# Designing an antibody Fv against thioredoxin

The starting design is an antibody Fv docked against the active-site face of a thioredoxin from the Terrabacteria group. All structures and binding effects here are computed rather than measured, and may be mistaken.

Target: MINLTNENFNELISQGVVLVDFSASWCGPCRMLSPILEELSKDSTLKVIKVDVDLHNNLAQQYTIMSVPTLMLFKDGKTISQKSGFMSLEDLQSWIKSSI

Starting design: VH: EVQLQESGPSLVKPSQTLSLTCSVTGDSDSAYYLSWIRKFPGNKLEYMGYIGLRGSTFYHPSLKSRISITRDTSKNQHYLQLSSVTTEDTATYYCANMDLAYWGEGTLVTVSA VL: DIVLTQSPATLSVTPGDSVSLSCRASQSVFLSLHWYQQKSHESPRLLIKYASTLESGIPSRFSGSGSGTDFTLSINSVETEDFGMYFCQQAFQFLKTFGGGTKLEIK

In silico complex, binder last:
Amino acid sequence: MINLTNENFNELISQGVVLVDFSASWCGPCRMLSPILEELSKDSTLKVIKVDVDLHNNLAQQYTIMSVPTLMLFKDGKTISQKSGFMSLEDLQSWIKSSI
Amino acid sequence: EVQLQESGPSLVKPSQTLSLTCSVTGDSDSAYYLSWIRKFPGNKLEYMGYIGLRGSTFYHPSLKSRISITRDTSKNQHYLQLSSVTTEDTATYYCANMDLAYWGEGTLVTVSA
Amino acid sequence: DIVLTQSPATLSVTPGDSVSLSCRASQSVFLSLHWYQQKSHESPRLLIKYASTLESGIPSRFSGSGSGTDFTLSINSVETEDFGMYFCQQAFQFLKTFGGGTKLEIK
């Protein structure tokens, strides 16, 4: 799992299936979701990126993020689905499969 | 232990700018994130916004044109400015940490001619 | 905005009674719902965080339950110091919102 720092976000989402977690350090459910996303990221066909909304406020504004956690699924640089709130590993896997 | 204390004028005239200071003492971890909340007469609480890491801000949409939340980390102080006030801005104003677990004592600001 | 509707608006009880206060959200806030007490001339005091977690220093007669849109604060055997206002607050959105409050008063 990539914790976004100074990497180019648009390059990271440009190819393949990318799951982005918009998160915050003060968010309790975000902390509960993090280990689930680490487990999910073991799938080599899926890139998982964590974006702190207070460190990357420009991205949060660009994608109109109003709540955390917000999960956004990209395919080849385009948003194909999003969901907000905590999700189990099973629900995440089902959501991703049904969206691609 | 975190302690928060609001200060500023208790009386402001309509059309002027309301300016408050929140002084933070104790735990430095909460010095970077701070929220402002106000309580109207009649017990209605309104979240006004926060300032976060690296100075990013979030503001209540209805206040966005009039509000400014800033800080000076060297003084452990945060500032609220609310411009063009009316009598409807009369409230008790609180600063609080990001989790809203620690609140200042609150300061009543009356907007009156 | 997420609207939180608290009921009842006023609850009149005798010390020793057990009570439940309701908070309903206009959309799911999952577990990101907190409960506060505010007595006259005091700042809000956090009681319950994340629907059911008791804040340190809060008496065990307070408890919280619920998830999604429907939440309850329970007080087993109300004590005289418990009279005052109770607010729920959601922290799911950046725009945090509060319920209108329930006044717990002596009968």

Binder residues carry H: for the heavy chain or L: for the light chain, and target residues have no prefix. Numbering is sequential along each chain, not an antibody scheme.

The heavy chain covers Trp26 and the stretch from Asp54 to Asn57. H:Tyr33 and H:Met98 lie against Trp26, H:Tyr50 hydrogen-bonds to Asp54, H:Leu53 and H:Arg54 meet Leu55, and H:Ser56 touches Asn57. On the light chain, L:Phe94 nestles among Trp26, Val53, Ile65, Met66 and Val68. L:Phe30 and L:Phe92 rest on Ser84 and Gly85, and L:Tyr50 on Gly28 and Pro29.

Each round modifies the template, meaning the best design so far, and is compared with it.

## Round 1: H:D99E

H:D99E, in CDR-H3, is expected to enhance affinity. The aspartate has no stable contact with the target, whereas glutamate just reaches Trp26. Its extra methylene may bring it to the indole without a change in charge, though so light a touch is only a partial explanation. H:Glu99 joins the template.

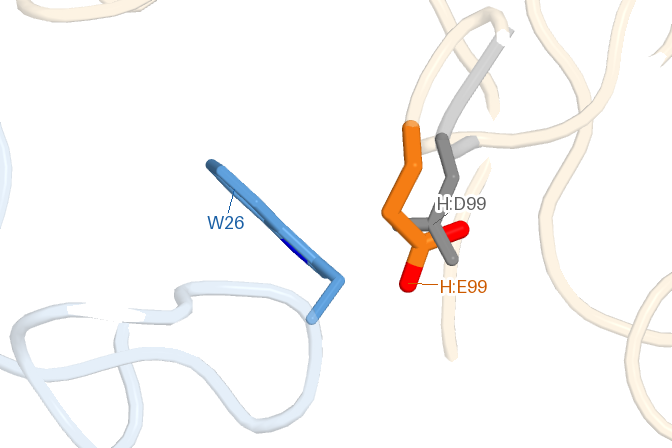
H:D99E beside Trp26, with the old side chain in gray, the new one in orange and target residues in blue. The close-ups each come from a single predicted structure, whose polar contacts are dashed; the description keeps to bonds found in a majority of the models.

## Round 2: H:L53D and L:F94L

Together, H:L53D and L:F94L are expected to reduce affinity. In CDR-H2, a leucine resting on Leu55 becomes an aspartate that only grazes Asp54 and Leu55. In CDR-L3, L:Leu94 keeps Trp26, Val68 and the backbone hydrogen bond with Met66, but no longer reaches Val53 or Ile65. New contacts from H:Tyr50 to Trp26 and from L:Phe92 to the Val68 backbone do not compensate. This round cannot apportion the loss, and the template stays.

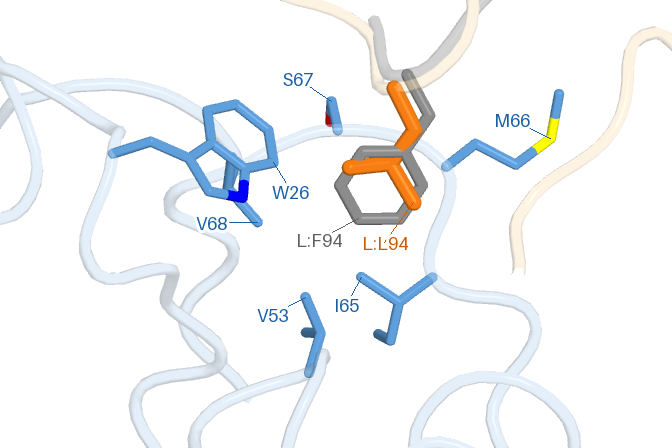
L:F94L among Trp26, Val53, Ile65, Met66, Ser67 and Val68.

## Round 3: H:Y33R

The CDR-H1 replacement H:Y33R is expected to reduce affinity. In the template, the tyrosine hydrogen-bonds to Ser25 and lies against Trp26 and Asp54. Arginine keeps the Ser25 bond and forms a salt bridge with Asp54, but leaves Trp26. H:Tyr50 and H:Ser56 also lose their hydrogen bonds to Asp54. The charge pair seems a poor trade for the ring and those bonds, so tyrosine stays.

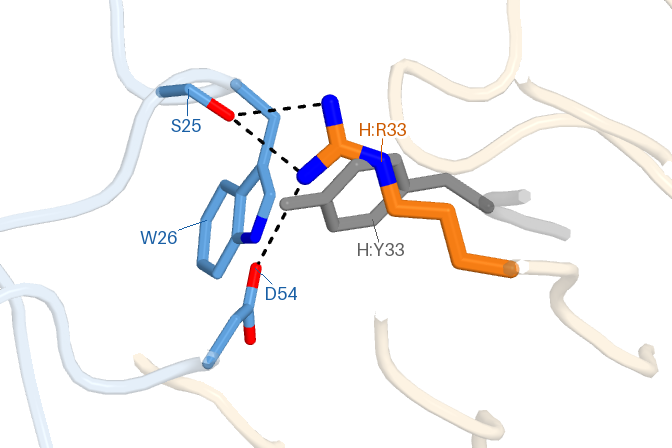
H:Y33R with Ser25, Trp26 and Asp54.

## Round 4: H:L53D and L:F92L

Reduced affinity is expected from H:L53D with L:F92L. H:Asp53 gives up the hold on Leu55. L:Phe92 lies on Ser67 and Ser84, while the smaller leucine only brushes Ser67 and Val68. The H:Ser56 bond to the Asp54 backbone also disappears. Both sites lose packing, either could be responsible, and neither replacement is kept.

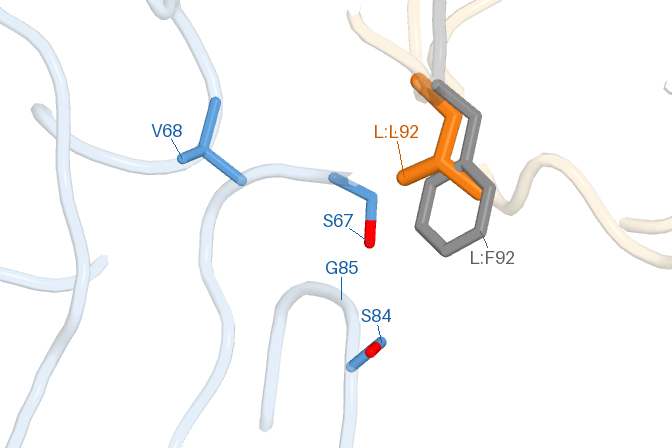
L:F92L near Ser67, Val68, Ser84 and Gly85.

## Round 5: H:Y33K and H:R54M

Combining H:Y33K and H:R54M is expected to reduce affinity sharply. Lysine preserves the Ser25 hydrogen bond but not the ring's contacts with Trp26 and Asp54. Methionine meets Leu55 much as arginine does. Nearby, H:Leu53 slips off Leu55 and H:Ser56 loses its bond, although H:Glu99 settles against Trp26. Losing the ring is a plausible cause, as in round 3, but methionine may contribute. Both are dropped.

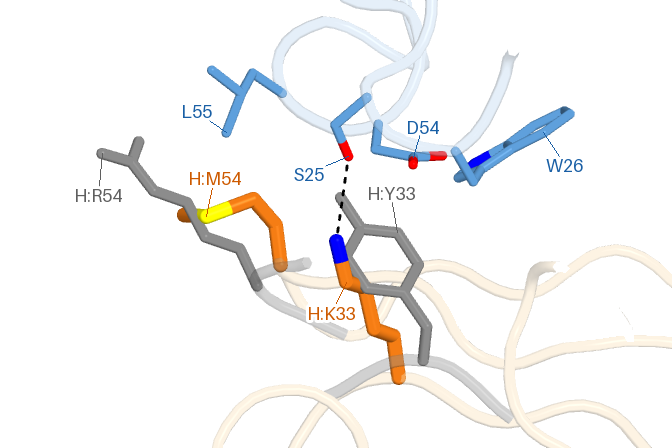
H:Y33K and H:R54M with Ser25, Trp26, Asp54 and Leu55.

## Round 6: H:R54G and H:E99N

The pair H:R54G and H:E99N is expected to reduce affinity. Glycine has no side chain to lay against Leu55, and asparagine, shorter than glutamate, falls away from Trp26. Each removes a contact and adds none, which probably accounts for their joint cost. The template is unchanged.

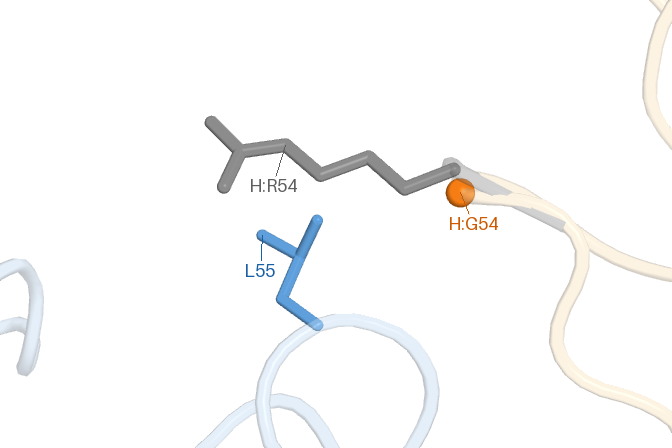
H:R54G next to Leu55.

## Round 7: H:F58N

With H:F58N, a large reduction in affinity is expected. Neither side chain makes lasting contact with the target, so direct contacts do not explain it. However, H:Tyr50 and H:Ser56 both lose their hydrogen bonds to Asp54. The phenylalanine may brace CDR-H2 so that these neighbours face the target, and it is retained.

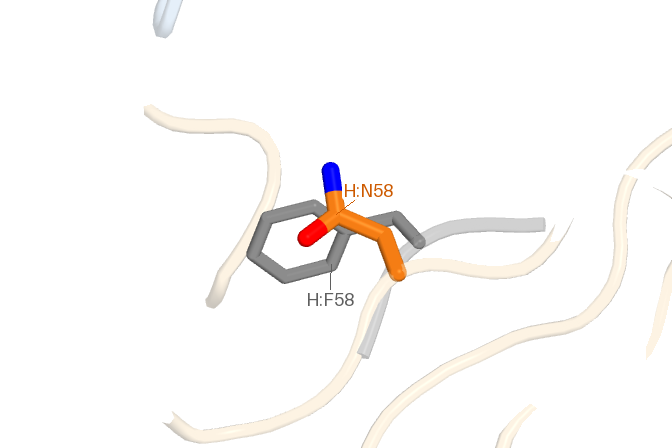
H:F58N, with no target residue close enough to be drawn.

## Round 8: H:Y50Q and L:F30T

H:Y50Q and L:F30T together are expected to reduce affinity greatly. The template's H:Tyr50 touches and hydrogen-bonds to Asp54, and L:Phe30 rests on Ser84. With both rings gone, the Fv cannot be placed reliably on the target, so the new contacts are unknown and neither replacement can be singled out. The pair is discarded.

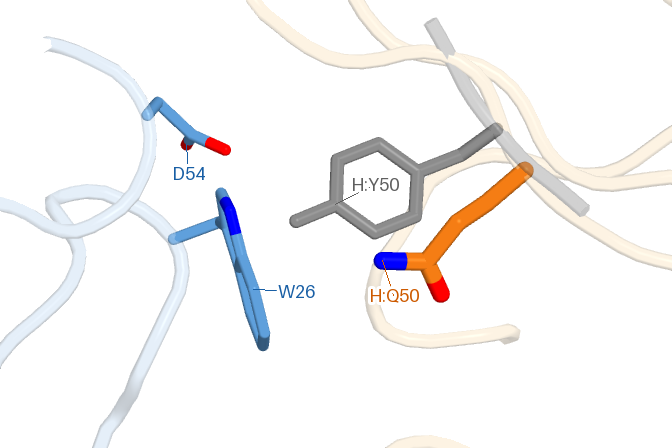
H:Y50Q with Trp26 and Asp54.

## Round 9: L:L31F

In CDR-L1, L:L31F is expected to enhance affinity. Leucine has no consistent partner on the target, but phenylalanine reaches Pro29, Met32 and Phe86. These form a nonpolar patch beside the active site, and the longer, flat side chain probably helps by covering it while existing contacts hold. L:Phe31 is carried forward alongside H:Glu99.

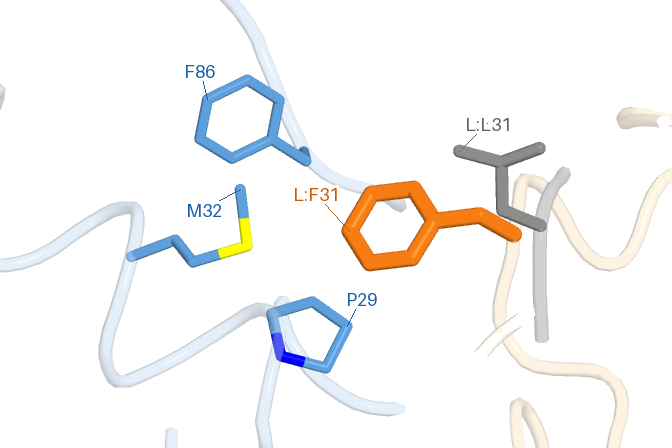
L:L31F with Pro29, Met32 and Phe86.

## Round 10: H:Y33R

On the updated template, H:Y33R is expected to reduce affinity substantially. Arginine again keeps the Ser25 bond and pairs with Asp54, at the price of the Trp26 contact and the H:Tyr50 hydrogen bond. A new contact between L:Phe94 and Ser67 does not offset this. The repeat supports the inference that this site needs the ring more than a charge, and tyrosine remains.

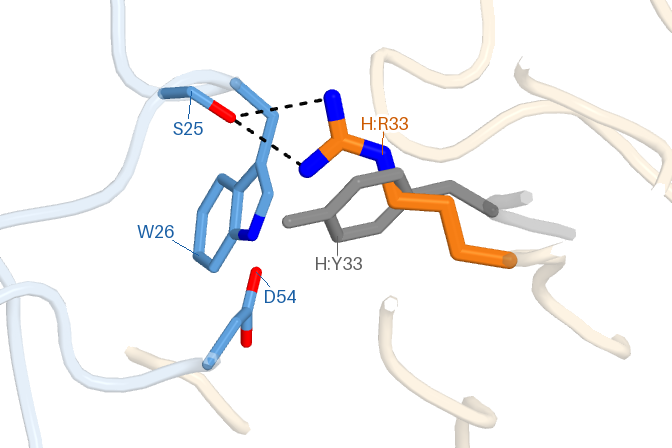
H:Y33R beside Ser25, Trp26 and Asp54.

## Round 11: L:F94L

By itself, L:F94L is expected to leave affinity about the same. Leucine releases Val53 and Ile65 but holds Trp26, Val68 and the backbone bond with Met66, while H:Tyr33 gains a hydrogen bond to Asp54. The retained contacts may be the ones that matter most, or the new bond may compensate. With no clear gain, the template keeps phenylalanine.

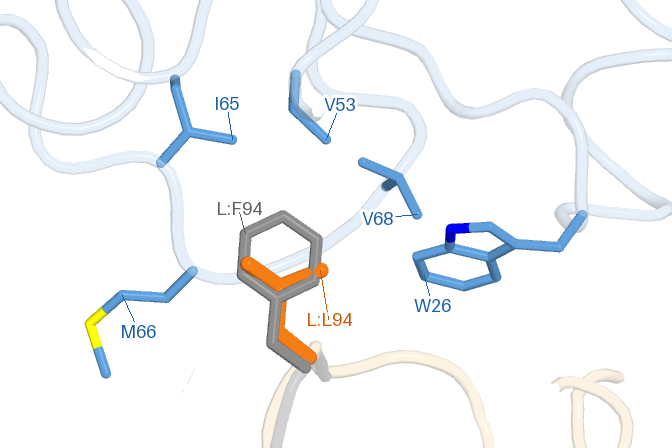
L:F94L among Trp26, Val53, Ile65, Met66 and Val68.

## Round 12: H:L53D

Alone, H:L53D is expected to reduce affinity. Leucine's packing against Leu55 gives way to glancing contact with Asp54 and Leu55. The weaker packing is a likely cause, perhaps compounded by a carboxylate approaching the acidic Asp54. Together with round 11, this points to H:L53D as the costly half of round 2, although the template differs. Leucine stays.

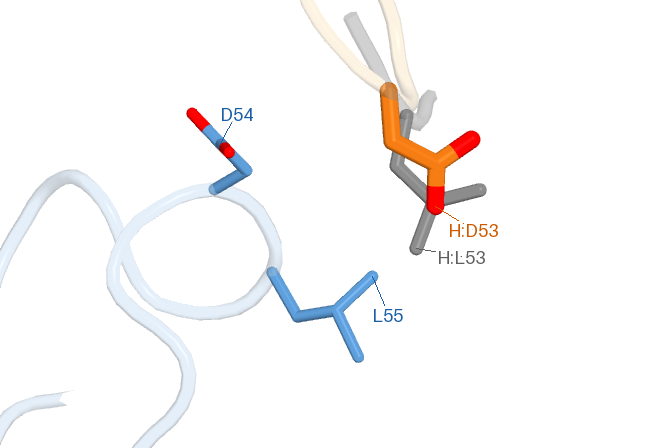
H:L53D near Asp54 and Leu55.

## Round 13: L:F30Q and L:Y50L

Enhanced affinity is expected from L:F30Q with L:Y50L. L:Gln30 leaves Ser84, stays on Gly85 and adds a hydrogen bond to the Phe86 backbone, which a phenylalanine side chain cannot make. In CDR-L2, L:Leu50 keeps Pro29 but gives up the tyrosine's packing and hydrogen bond at Gly28. Elsewhere, H:Tyr50 gains contact with Trp26 and L:Phe92 with Gly85. An amide suits exposed backbone and leucine suits a proline ring, but the credit belongs to the pair. Both enter the template.

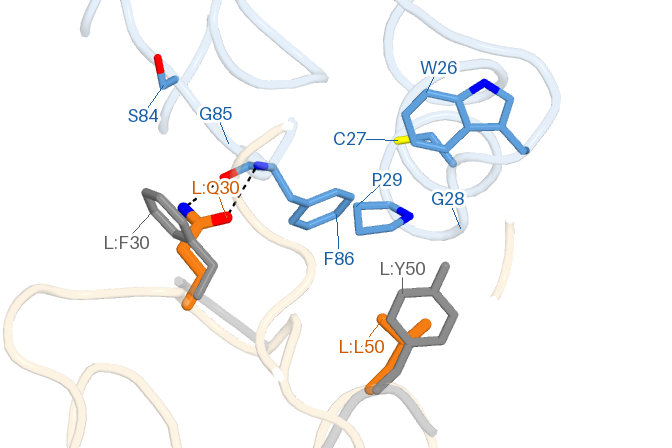
L:F30Q and L:Y50L with Trp26 through Pro29 and Ser84 through Phe86.

## Round 14: H:G52R

H:G52R is expected to reduce affinity. Glycine has no steady contact, while arginine lies against Asp54 and Asn57, forming a salt bridge with the first and a hydrogen bond with the second. H:Ser56 loses Asn57 in the process. The contacts alone do not explain the outcome; the bulky side chain may strain CDR-H2 or be costly to strip of water. Glycine is kept.

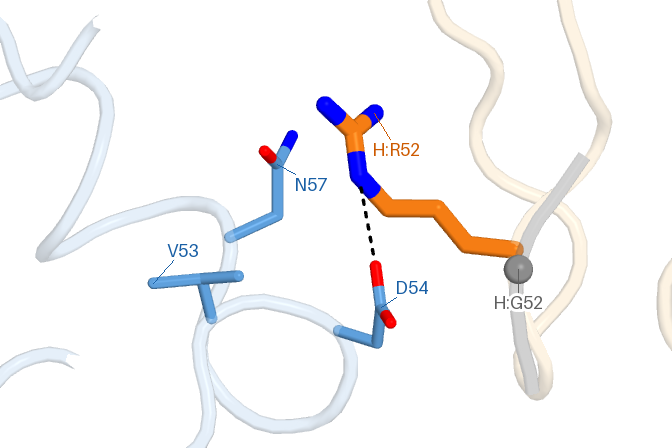
H:G52R with Val53, Asp54 and Asn57.

## Round 15: H:Y50N and H:L53A

Affinity is expected to fall with H:Y50N and H:L53A. Asparagine reproduces neither the tyrosine's packing on Trp26 nor its bond to Asp54, and alanine does not reach Leu55. L:Phe94 also loses Val53. Both new side chains appear too short to span the gap, though their separate costs are unknown. The template stands.

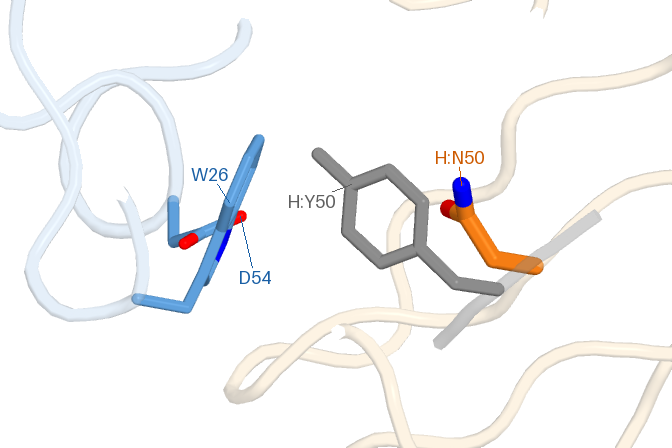
H:Y50N with Trp26 and Asp54.

## Round 16: H:L53D

This time, H:L53D is expected to make little difference to affinity. On the current template the aspartate stays against Leu55, as leucine does, unlike in rounds 2, 4 and 12. This suggests that keeping the contact matters more than the charge. The replacement offers no advantage and is not adopted.

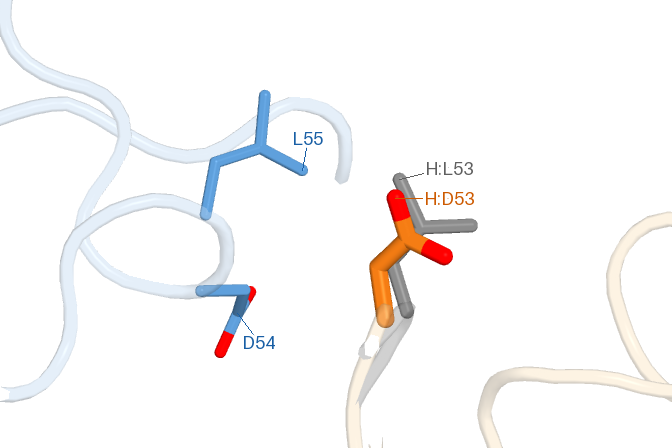
H:L53D beside Asp54 and Leu55.

## Round 17: L:F31W

A steep reduction in affinity is expected for L:F31W. Tryptophan meets the same Pro29, Met32 and Phe86 as phenylalanine, but across the interface H:Tyr50 loses both Trp26 and its bond to Asp54. The larger ring may tilt the Fv, disturbing the heavy chain without reaching any new partner. Phenylalanine stays.

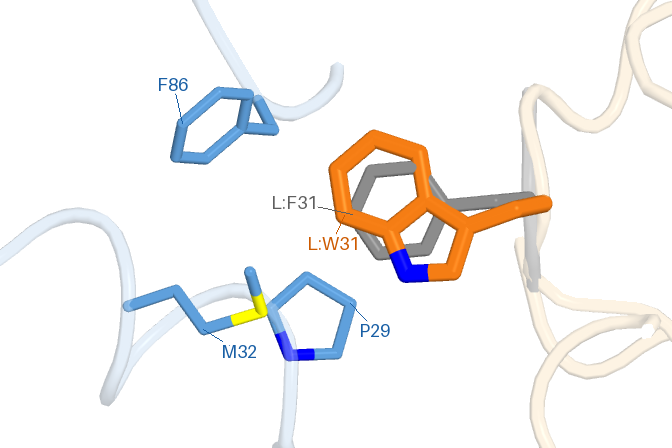
L:F31W against Pro29, Met32 and Phe86.

## Round 18: H:E99R and L:F92N

Pairing H:E99R with L:F92N is expected to reduce affinity severely. The first reverses the charge of a residue lying on Trp26, and the second removes the ring covering Ser84 and Gly85. No dependable binding arrangement emerges, so neither the new contacts nor each replacement's share can be judged. Neither is carried forward.

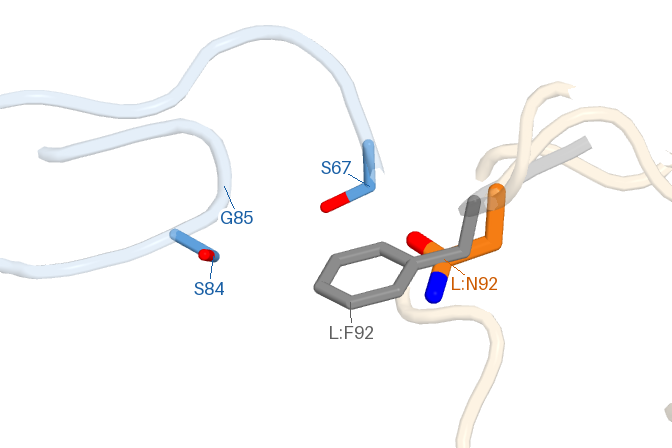
L:F92N near Ser67, Ser84 and Gly85.

## The resulting design

The best design overall is the template from round 13, carrying H:D99E, L:F30Q, L:L31F and L:Y50L. It is expected to have much greater affinity than the starting design, and its interface is modelled with confidence.

Final design: VH: EVQLQESGPSLVKPSQTLSLTCSVTGDSDSAYYLSWIRKFPGNKLEYMGYIGLRGSTFYHPSLKSRISITRDTSKNQHYLQLSSVTTEDTATYYCANMELAYWGEGTLVTVSA VL: DIVLTQSPATLSVTPGDSVSLSCRASQSVQFSLHWYQQKSHESPRLLIKLASTLESGIPSRFSGSGSGTDFTLSINSVETEDFGMYFCQQAFQFLKTFGGGTKLEIK

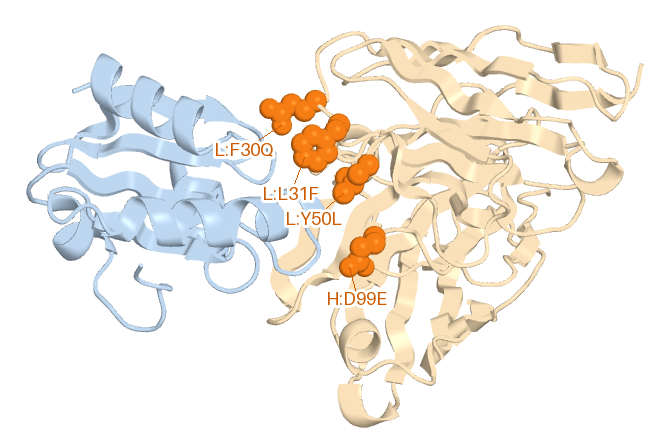
The whole final complex, with the target in pale blue, the binder in pale orange and side chains that differ from the start as orange spheres.

## What this target wants from a binder

Around Trp26 and Asp54, the predictions favor tyrosines at H:33 and H:50, which combine ring packing with hydrogen bonds to Ser25 and Asp54 respectively. H:Met98 and a glutamate at H:99 add cover on Trp26. Leu55 is best served by side chains that stay against it, such as H:Leu53 and H:Arg54. Glycine at H:52 and phenylalanine at H:58 are worth preserving even without direct contacts.

On the light chain, the predictions favor phenylalanine at L:31 for the Pro29, Met32 and Phe86 patch, where leucine seems too short and tryptophan too large. L:94 suits a hydrophobic residue, phenylalanine or leucine, with its backbone bonded to Met66. Glutamine at L:30 and leucine at L:50 are favored as a pair. A ring at L:92 over Ser84 and Gly85 looks useful, although it is never replaced alone.

The predictions argue against adding arginine at H:33 or H:52 to pair with Asp54, and against shortening side chains until they lose the target. They also caution against changes, even distant ones, that break the hydrogen bond from H:Tyr50 to Asp54, since every design that loses it has lower predicted affinity than its template.